# Side-chain recognition between a nanobody and a methyltransferase

The target is ribosomal RNA small subunit methyltransferase G from Hyphomicrobiales.

Target sequence: MLVSRETEKRLELFEQLFKSWNARINLAAPSTLEDFRRRHIDDSLQVLDLGDLGAEWVDLGSGGGLPGLPIGICLANEDGHIHLVESNRKKTSFLLNCVTQCRAAATVHPVRIEDASERIERADFVTARALAPLDLLIAMAEPWMSRGAIGLFHKGRRYEEEIASARTRFEFDLTVHQSVIDAESVILRIQNPVRL

Starting nanobody, numbered sequentially along the chain: QLQLVESGGGLVQAGGSLRLSCTASGFTHAMGWFRQGPGKEREFVASIGWTGFNTNYADSVKGRFTISRDNAKNTLYLQMNSLKSEDTAVYYCAAALRYRGGYYTGEDLFDYWGKGTRVTVSS

Here is the predicted structure of the unmutated complex.
Amino acid sequence: MLVSRETEKRLELFEQLFKSWNARINLAAPSTLEDFRRRHIDDSLQVLDLGDLGAEWVDLGSGGGLPGLPIGICLANEDGHIHLVESNRKKTSFLLNCVTQCRAAATVHPVRIEDASERIERADFVTARALAPLDLLIAMAEPWMSRGAIGLFHKGRRYEEEIASARTRFEFDLTVHQSVIDAESVILRIQNPVRL
Amino acid sequence: QLQLVESGGGLVQAGGSLRLSCTASGFTHAMGWFRQGPGKEREFVASIGWTGFNTNYADSVKGRFTISRDNAKNTLYLQMNSLKSEDTAVYYCAAALRYRGGYYTGEDLFDYWGKGTRVTVSS
Repeated sequence: MLVSRETEKRLELFEQLFKSWNARINLAAPSTLEDFRRRHIDDSLQVLDLGDLGAEWVDLGSGGGLPGLPIGICLANEDGHIHLVESNRKKTSFLLNCVTQCRAAATVHPVRIEDASERIERADFVTARALAPLDLLIAMAEPWMSRGAIGLFHKGRRYEEEIASARTRFEFDLTVHQSVIDAESVILRIQNPVRL
Repeated sequence: QLQLVESGGGLVQAGGSLRLSCTASGFTHAMGWFRQGPGKEREFVASIGWTGFNTNYADSVKGRFTISRDNAKNTLYLQMNSLKSEDTAVYYCAAALRYRGGYYTGEDLFDYWGKGTRVTVSS
């Protein structure tokens, strides 16, 4: 990926921090750590082509900071910002450390997703990876998406089944983008959800 | 106003290579190359997203042309190899400032355009 040398160093630092903390708090399966740059960082960053870097972002269930931390690191000099929503105490401690050390344009919100809209009134983009089935995910993102925010959601090989299920509960605009990292994965770009 | 300045055009023999550059005066999201041959409409050549991951090519140039970018320098590149006389055209740099949808193969998805640089491929 063609980012500045400073941004590249901060992404490398994020990887080092992730691997160090993962030994104690289980942020990701050990098998994915060998190819961390591609499996986690590049996988996270591909959503930036589907959104605006000078915008407000919300990452739901941020976990080990994926996709939120790589995004926040890249937003740092682009006038953008990302809110990281995570309720687990160990994971929020990790996220706070990463934001400081990597100088990410990010704010950590140590709350449940249900309570996040009280802190985060406006967003242009909502991200999530490995959080929930699509219909539940749209419902969780409704506080922002009902006001025009665009959902950018990582989904695996069963994404068509999840779309069909979500369509029984919601109308929405959808674009499916193939993952450049994994041929069986996609990023779903969703706008204007309306509960049926 | 964002400005786009192309360079690197010229005269080259068939089978040869050229590298085009386009420098942007500020931030760009997706960028692309279009071309207009003599007596033809302007046509899509290649496009690239901000990350560099998402590239698209017209069928006529796949395998011969490579699009790339350097965001630190606000510069877009087109490496053109195995040039053919049919590649003779004015090449235009294009940029979008925001996501516009799709794979950025249509002219209507780009907000700003350069003045073009001429490439002539002699047989």

All structures and all effects on binding described here are computed, not measured.

## 1. Positions 54 and 98

The first variant changes the binder's N to G at position 54 and R to G at position 98. N54 hydrogen-bonds to target D49, and R98 forms a salt bridge with target D52. This binder is predicted to hold the target more loosely than the start, which remains the running best.

No reliable pose emerges, but glycine has no side chain to offer either aspartate.

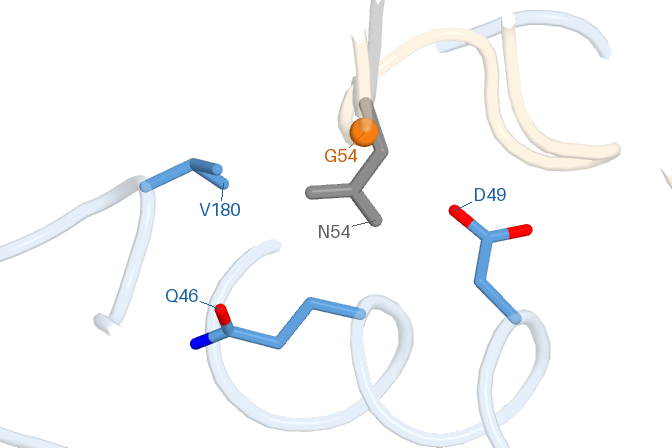
N to G at position 54 near target D49, with the old side chain gray, the new orange and target residues blue. The close-ups each come from a single predicted structure, whose polar contacts are dashed; the text counts only contacts that most of the models share.

## 2. Positions 51, 53 and 54

The mutations are T to H at position 51, F to H at 53 and N to R at 54. T51 and N54 hydrogen-bond to target D49, while F53 lies against target D42, L45, Q46 and V180. Together they severely compromise predicted affinity.

The geometry is uncertain, though larger side chains may crowd target D49.

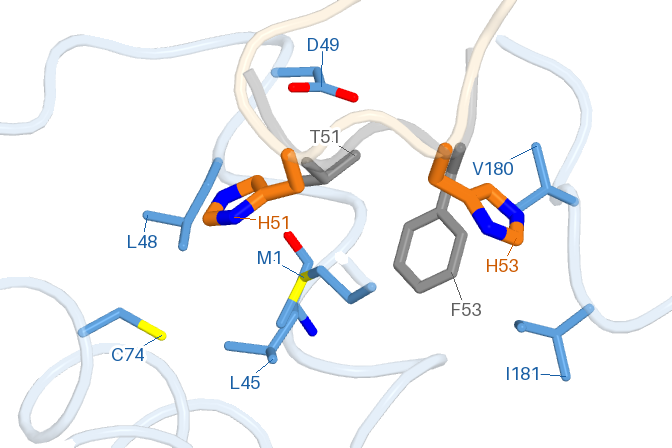
T to H at 51 and F to H at 53, overlaid on the earlier pose near target L45 and D49.

## 3. Positions 29, 54 and 103

This variant changes H to F at position 29, N to I at 54 and Y to K at 103. H29 hydrogen-bonds to the target backbone at L48 and G51, N54 bonds to target D49, and Y103 grazes target V176 and H177. With these mutations, the binder is expected to bind far less avidly.

Its placement is unresolved, but neither phenylalanine nor isoleucine can supply those side-chain hydrogen bonds.

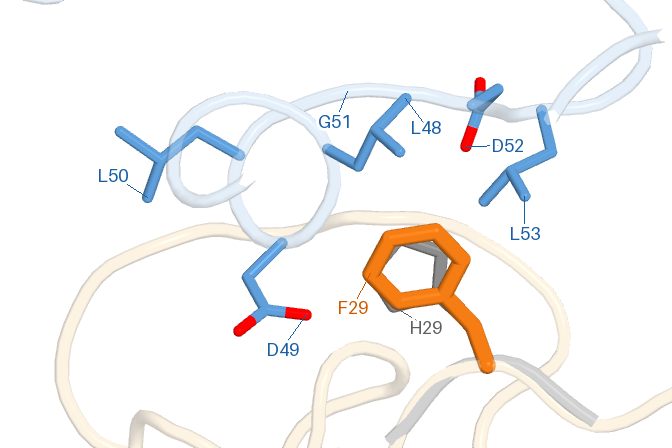
H to F at 29, overlaid on the earlier pose near target L48 and G51.

## 4. Positions 51, 54 and 99

Here the changes are T to L at position 51, N to K at 54 and Y to I at 99. T51 and N54 engage target D49; Y99 rests on target L50 and R189 and hydrogen-bonds to target D52 and H177. For this combination, the prediction is looser binding.

Lost hydroxyl groups may contribute, although no dependable structure shows this.

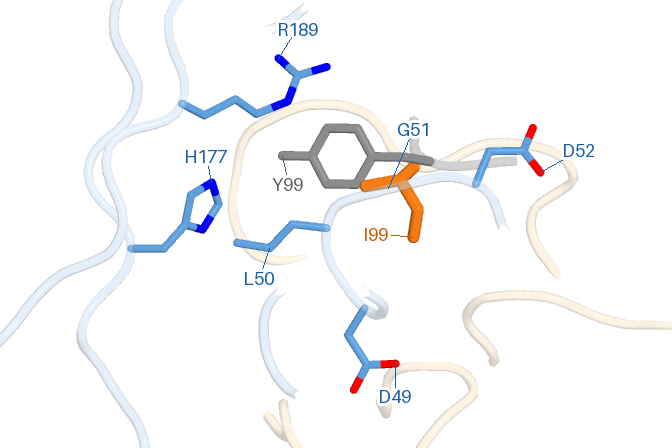
Y to I at 99, near target L50, H177 and R189.

## 5. Positions 53 and 54

This variant changes F to L at position 53 and N to H at 54. F53 covers the target's helical residues D42, L45 and Q46 and loop residue V180, while N54 bonds to target D49. The pair greatly boosts predicted affinity and becomes the running best.

Binder L53 retains the helical contacts. H54 bonds to target D49 and reaches target Q46 and V180, and T51 gains contact with target L45 and L48. Leucine may let the loop settle closer, but this variant cannot separate the two mutations.

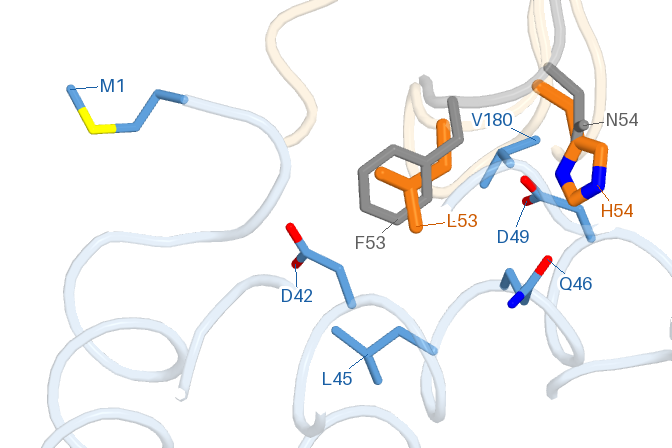
F to L at 53 and N to H at 54, near target L45, Q46 and D49.

## 6. Positions 27, 100 and 106

The mutations are F to Y at position 27, R to K at 100 and G to S at 106. F27 brushes target L53 and E78; the others make no lasting contact. With all three, the modelled binder may well bind more avidly, and they are carried forward.

Y27 touches just as lightly, K100 and S106 remain unengaged, and H29 loses its bond to target L48. The contacts do not explain the gain.

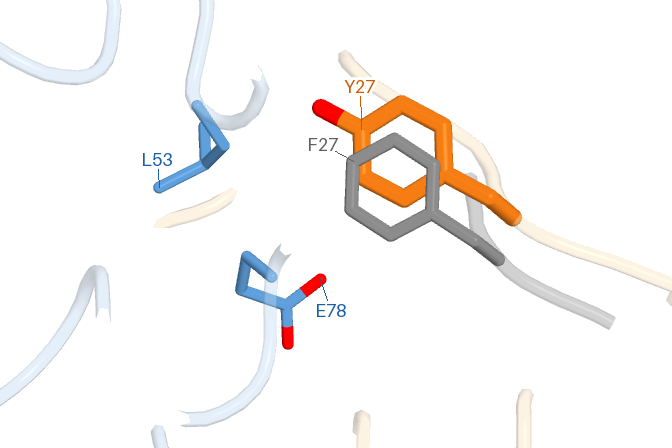
F to Y at 27, near target L53 and E78.

## 7. Positions 50, 52 and 99

This variant changes W to K at position 50, G to F at 52 and Y to I at 99. W50 spans target V3, L48, L53, C74 and E78. G52 skims target L2, and Y99 meets target L50, H177 and R189. Here, predicted binding is much looser.

No trustworthy pose results; removing two aromatic contact surfaces is a plausible cause.

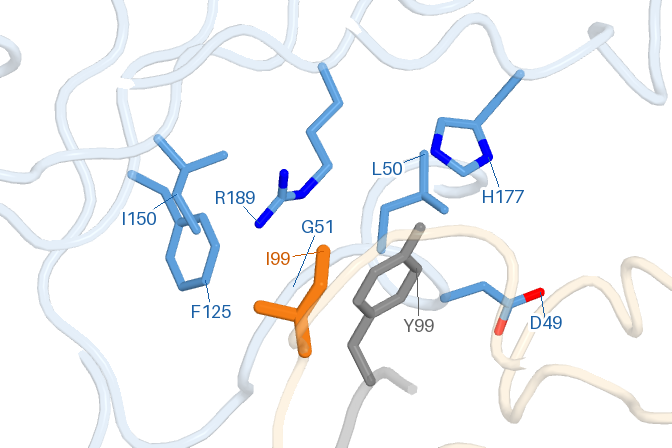
Y to I at 99, near target L50, H177 and R189.

## 8. Positions 49, 50 and 103

The changes are G to R at position 49, W to Y at 50 and Y to L at 103. G49 scarcely reaches target D49, W50 covers its largely nonpolar patch, and Y103 has no steady partner. These mutations sharply compromise computed affinity.

R49 hydrogen-bonds to the backbone of target D49, but Y50 retains only target L53 from the patch. The new bond probably cannot repay the lost packing.

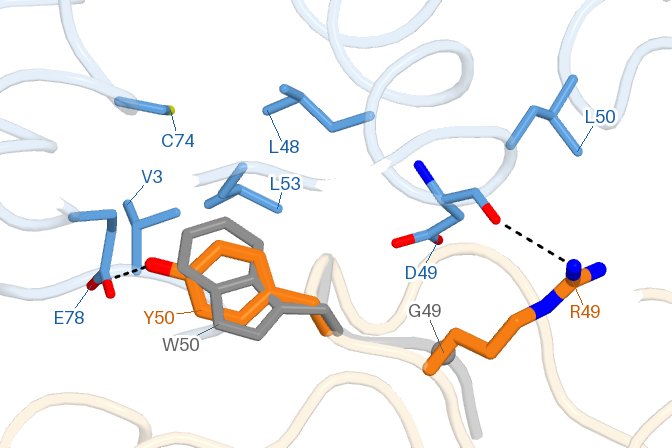
W to Y at 50 and G to R at 49, near target D49 and L53.

## 9. Position 50

W to K at position 50 now stands alone, replacing the ring that lies across target V3, L48 and their neighbours. With lysine, the binder is expected to bind far less avidly.

K50 keeps the main-chain hydrogen bond to target D49 but leans only on target L53. A slender, charged side chain seems a poor substitute for the broad indole.

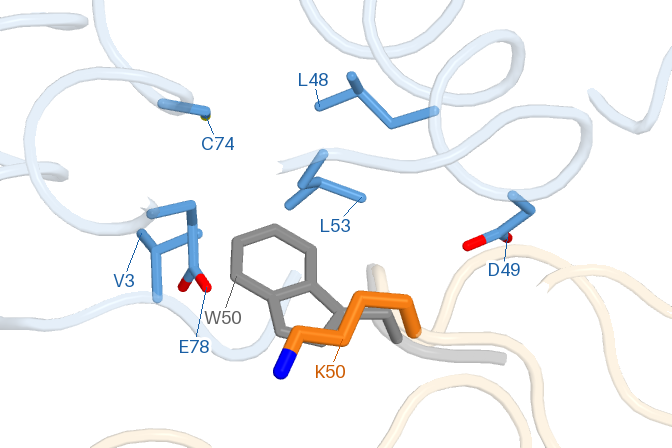
W to K at 50, near target V3, L48 and L53.

## 10. Positions 50 and 51

This variant changes W to V at position 50 and T to N at 51. Beside the patch covered by W50, T51 nestles against target L45 and L48 and hydrogen-bonds to target D49. For this pair, the prediction is far looser binding.

The pose is uncertain, but both substitutions remove nonpolar surface that probably matters.

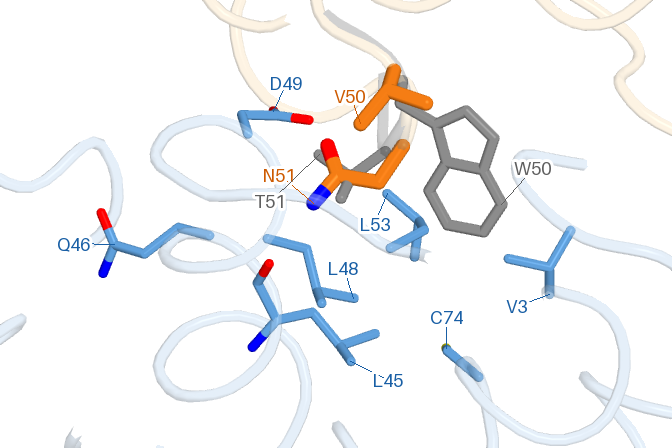
W to V at 50 and T to N at 51, overlaid on the earlier pose near target L48 and D49.

## 11. Position 51

T to Y at position 51 replaces the small residue adjoining target L45, L48 and D49. The mutation badly compromises predicted affinity.

Y51 forms new hydrogen bonds to target R37 and D42 but gives up the side-chain bond to target D49, and W50 loses target V3 and E78. The ring apparently carries its hydroxyl too far out and disturbs its neighbour.

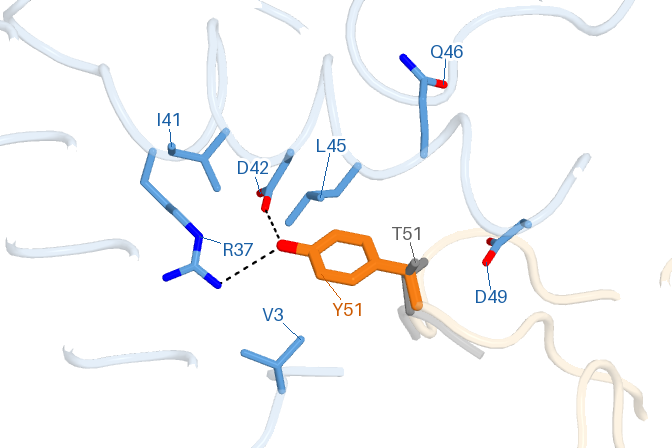
T to Y at 51, near target R37, D42 and D49.

## 12. Position 50

W to L at position 50 offers an aliphatic side chain to the patch around target V3, L48 and L53. With leucine, the modelled binder may well bind less avidly.

Binder L50 keeps the main-chain bond to target D49 and otherwise touches only target L53. The penalty is milder than with lysine, suggesting that hydrophobicity helps but cannot replace tryptophan's breadth.

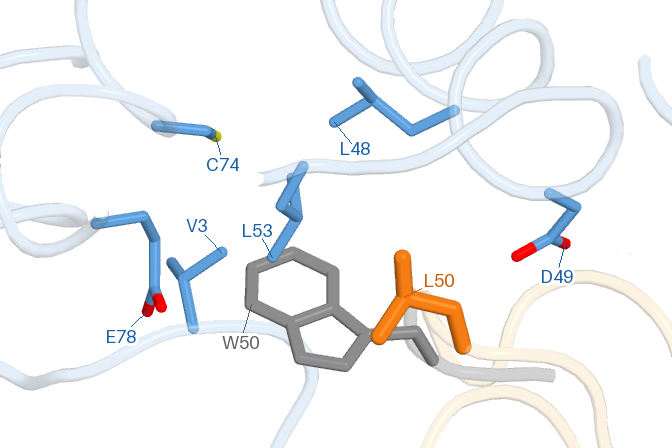
W to L at 50, near target V3, L48 and L53.

## 13. Position 53

L to I at position 53 shifts a branch in the binder side chain facing target D42, L45 and Q46. This binder is predicted to hold the target much more loosely.

I53 keeps those contacts and adds target M1 and V180, while H54 loses target V180. The contacts hardly explain so large a drop; branching near the backbone may strain the loop.

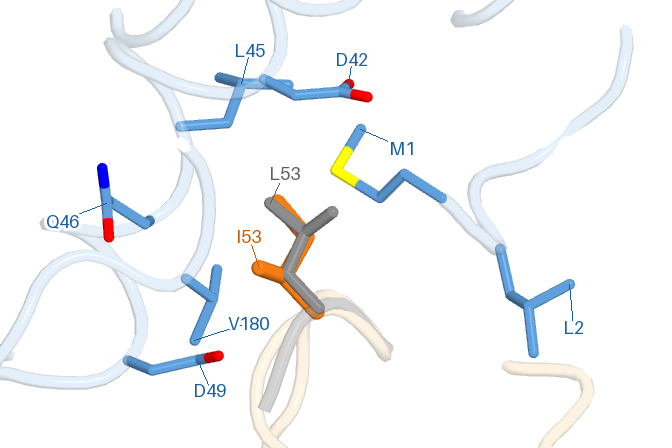
L to I at 53, near target D42, L45 and Q46.

## 14. Position 53

L to W at position 53 enlarges the same residue beside target D42, L45 and Q46. The mutation strongly compromises computed affinity.

W53 also reaches target M1 and V180, but W50 loses target E78 and T51 loses target L48. Extra bulk here may lift neighbouring binder residues away.

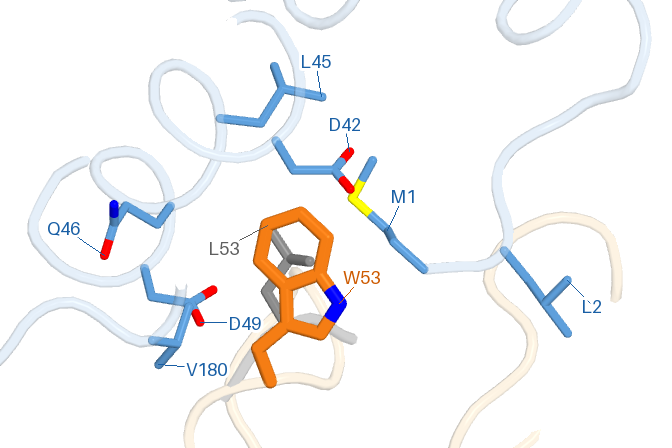
L to W at 53, near target M1, L45 and V180.

## 15. Positions 49, 51 and 53

This variant changes G to K at position 49, T to Y at 51 and L to Y at 53. G49 grazes target D49, T51 bonds to it, and binder L53 meets target D42, L45 and Q46. With these mutations, binding is expected to be far less avid.

No reliable arrangement is found. Crowding is plausible, and Y51 is already unfavorable alone.

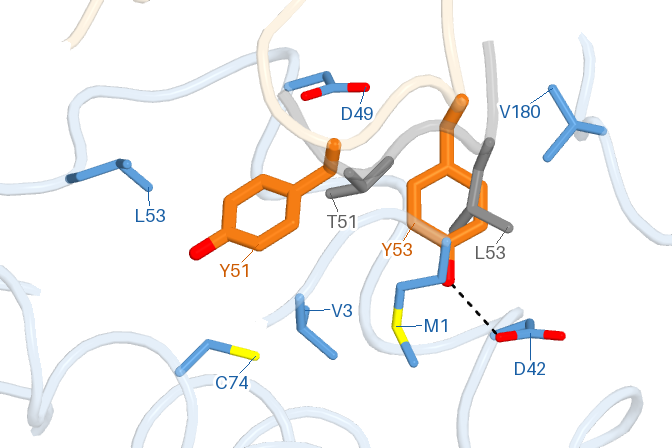
T to Y at 51 and L to Y at 53, near target D42 and D49.

## 16. Position 54

H to N at position 54 restores the starting residue. H54 contacts target Q46 and V180 and hydrogen-bonds to target D49. For this change, the prediction is tighter binding, and the variant becomes the running best.

N54 touches target D49 and bonds to it through its own backbone. H29 regains its bond to target L48, and T51 and R69 engage target L2, although W50 loses target C74 and E78. The smaller residue may let the loop reseat, which suggests that leucine drives the gain in variant 5.

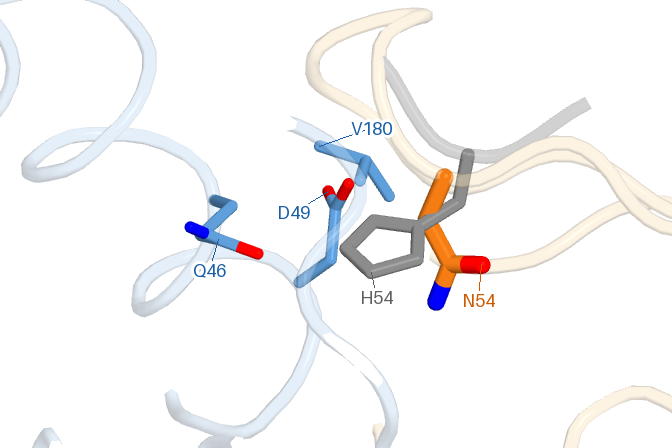
H to N at 54, near target Q46, D49 and V180.

## 17. Position 98

R to D at position 98 reverses the charge of the residue salt-bridged to target D52. The mutation severely compromises predicted affinity.

D98 has no stable contact. H29, N54 and N71 each lose a hydrogen bond, although Y99 gains one to target H177. The lost bridge and repulsion between aspartates are the likely causes.

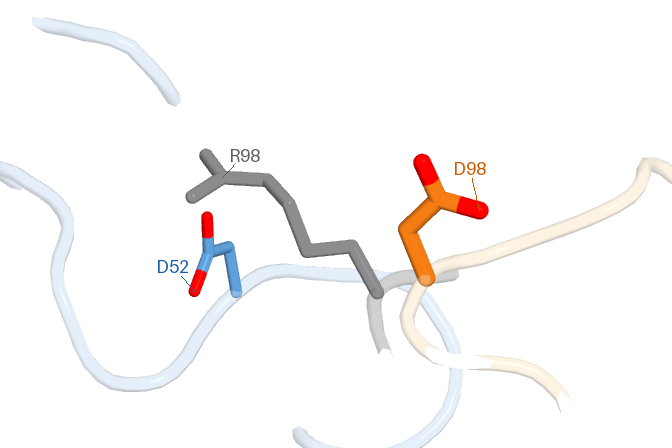
R to D at 98, near target D52.

## What the target asks of a binder

The overall best is variant 16, predicted to bind far better than the start, with a confidently modelled interface. It carries F to Y at position 27, F to L at 53, R to K at 100 and G to S at 106.

Final sequence: QLQLVESGGGLVQAGGSLRLSCTASGYTHAMGWFRQGPGKEREFVASIGWTGLNTNYADSVKGRFTISRDNAKNTLYLQMNSLKSEDTAVYYCAAALRYKGGYYTSEDLFDYWGKGTRVTVSS

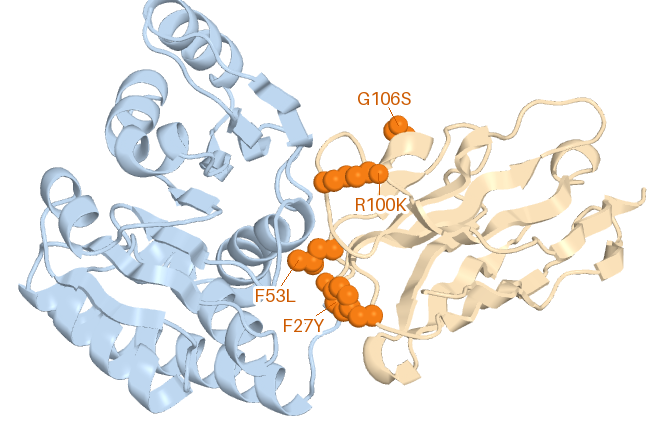
The final complex, with the target pale blue, the binder pale orange and side chains differing from the start as orange spheres.

The predictions favor a binder that surrounds target D49 with hydrogen bonds, here from H29, W50, T51, N54 and Y104. They favor broad tryptophan at 50 against target V3 and L53, compact polar residues at 51 and 54, and leucine at 53 against the target helix. Farther along, positive R98 pairs with target D52, Y99 lies on target L50 and R189, and Y103 meets the target strand from T175 to H177, though neither tyrosine is tested alone.

They disfavor a smaller or charged residue at binder position 50, bulk at 51, isoleucine or large rings at 53, and negative charge at 98. Additional contacts seem worth little when they unsettle neighbours that already fit.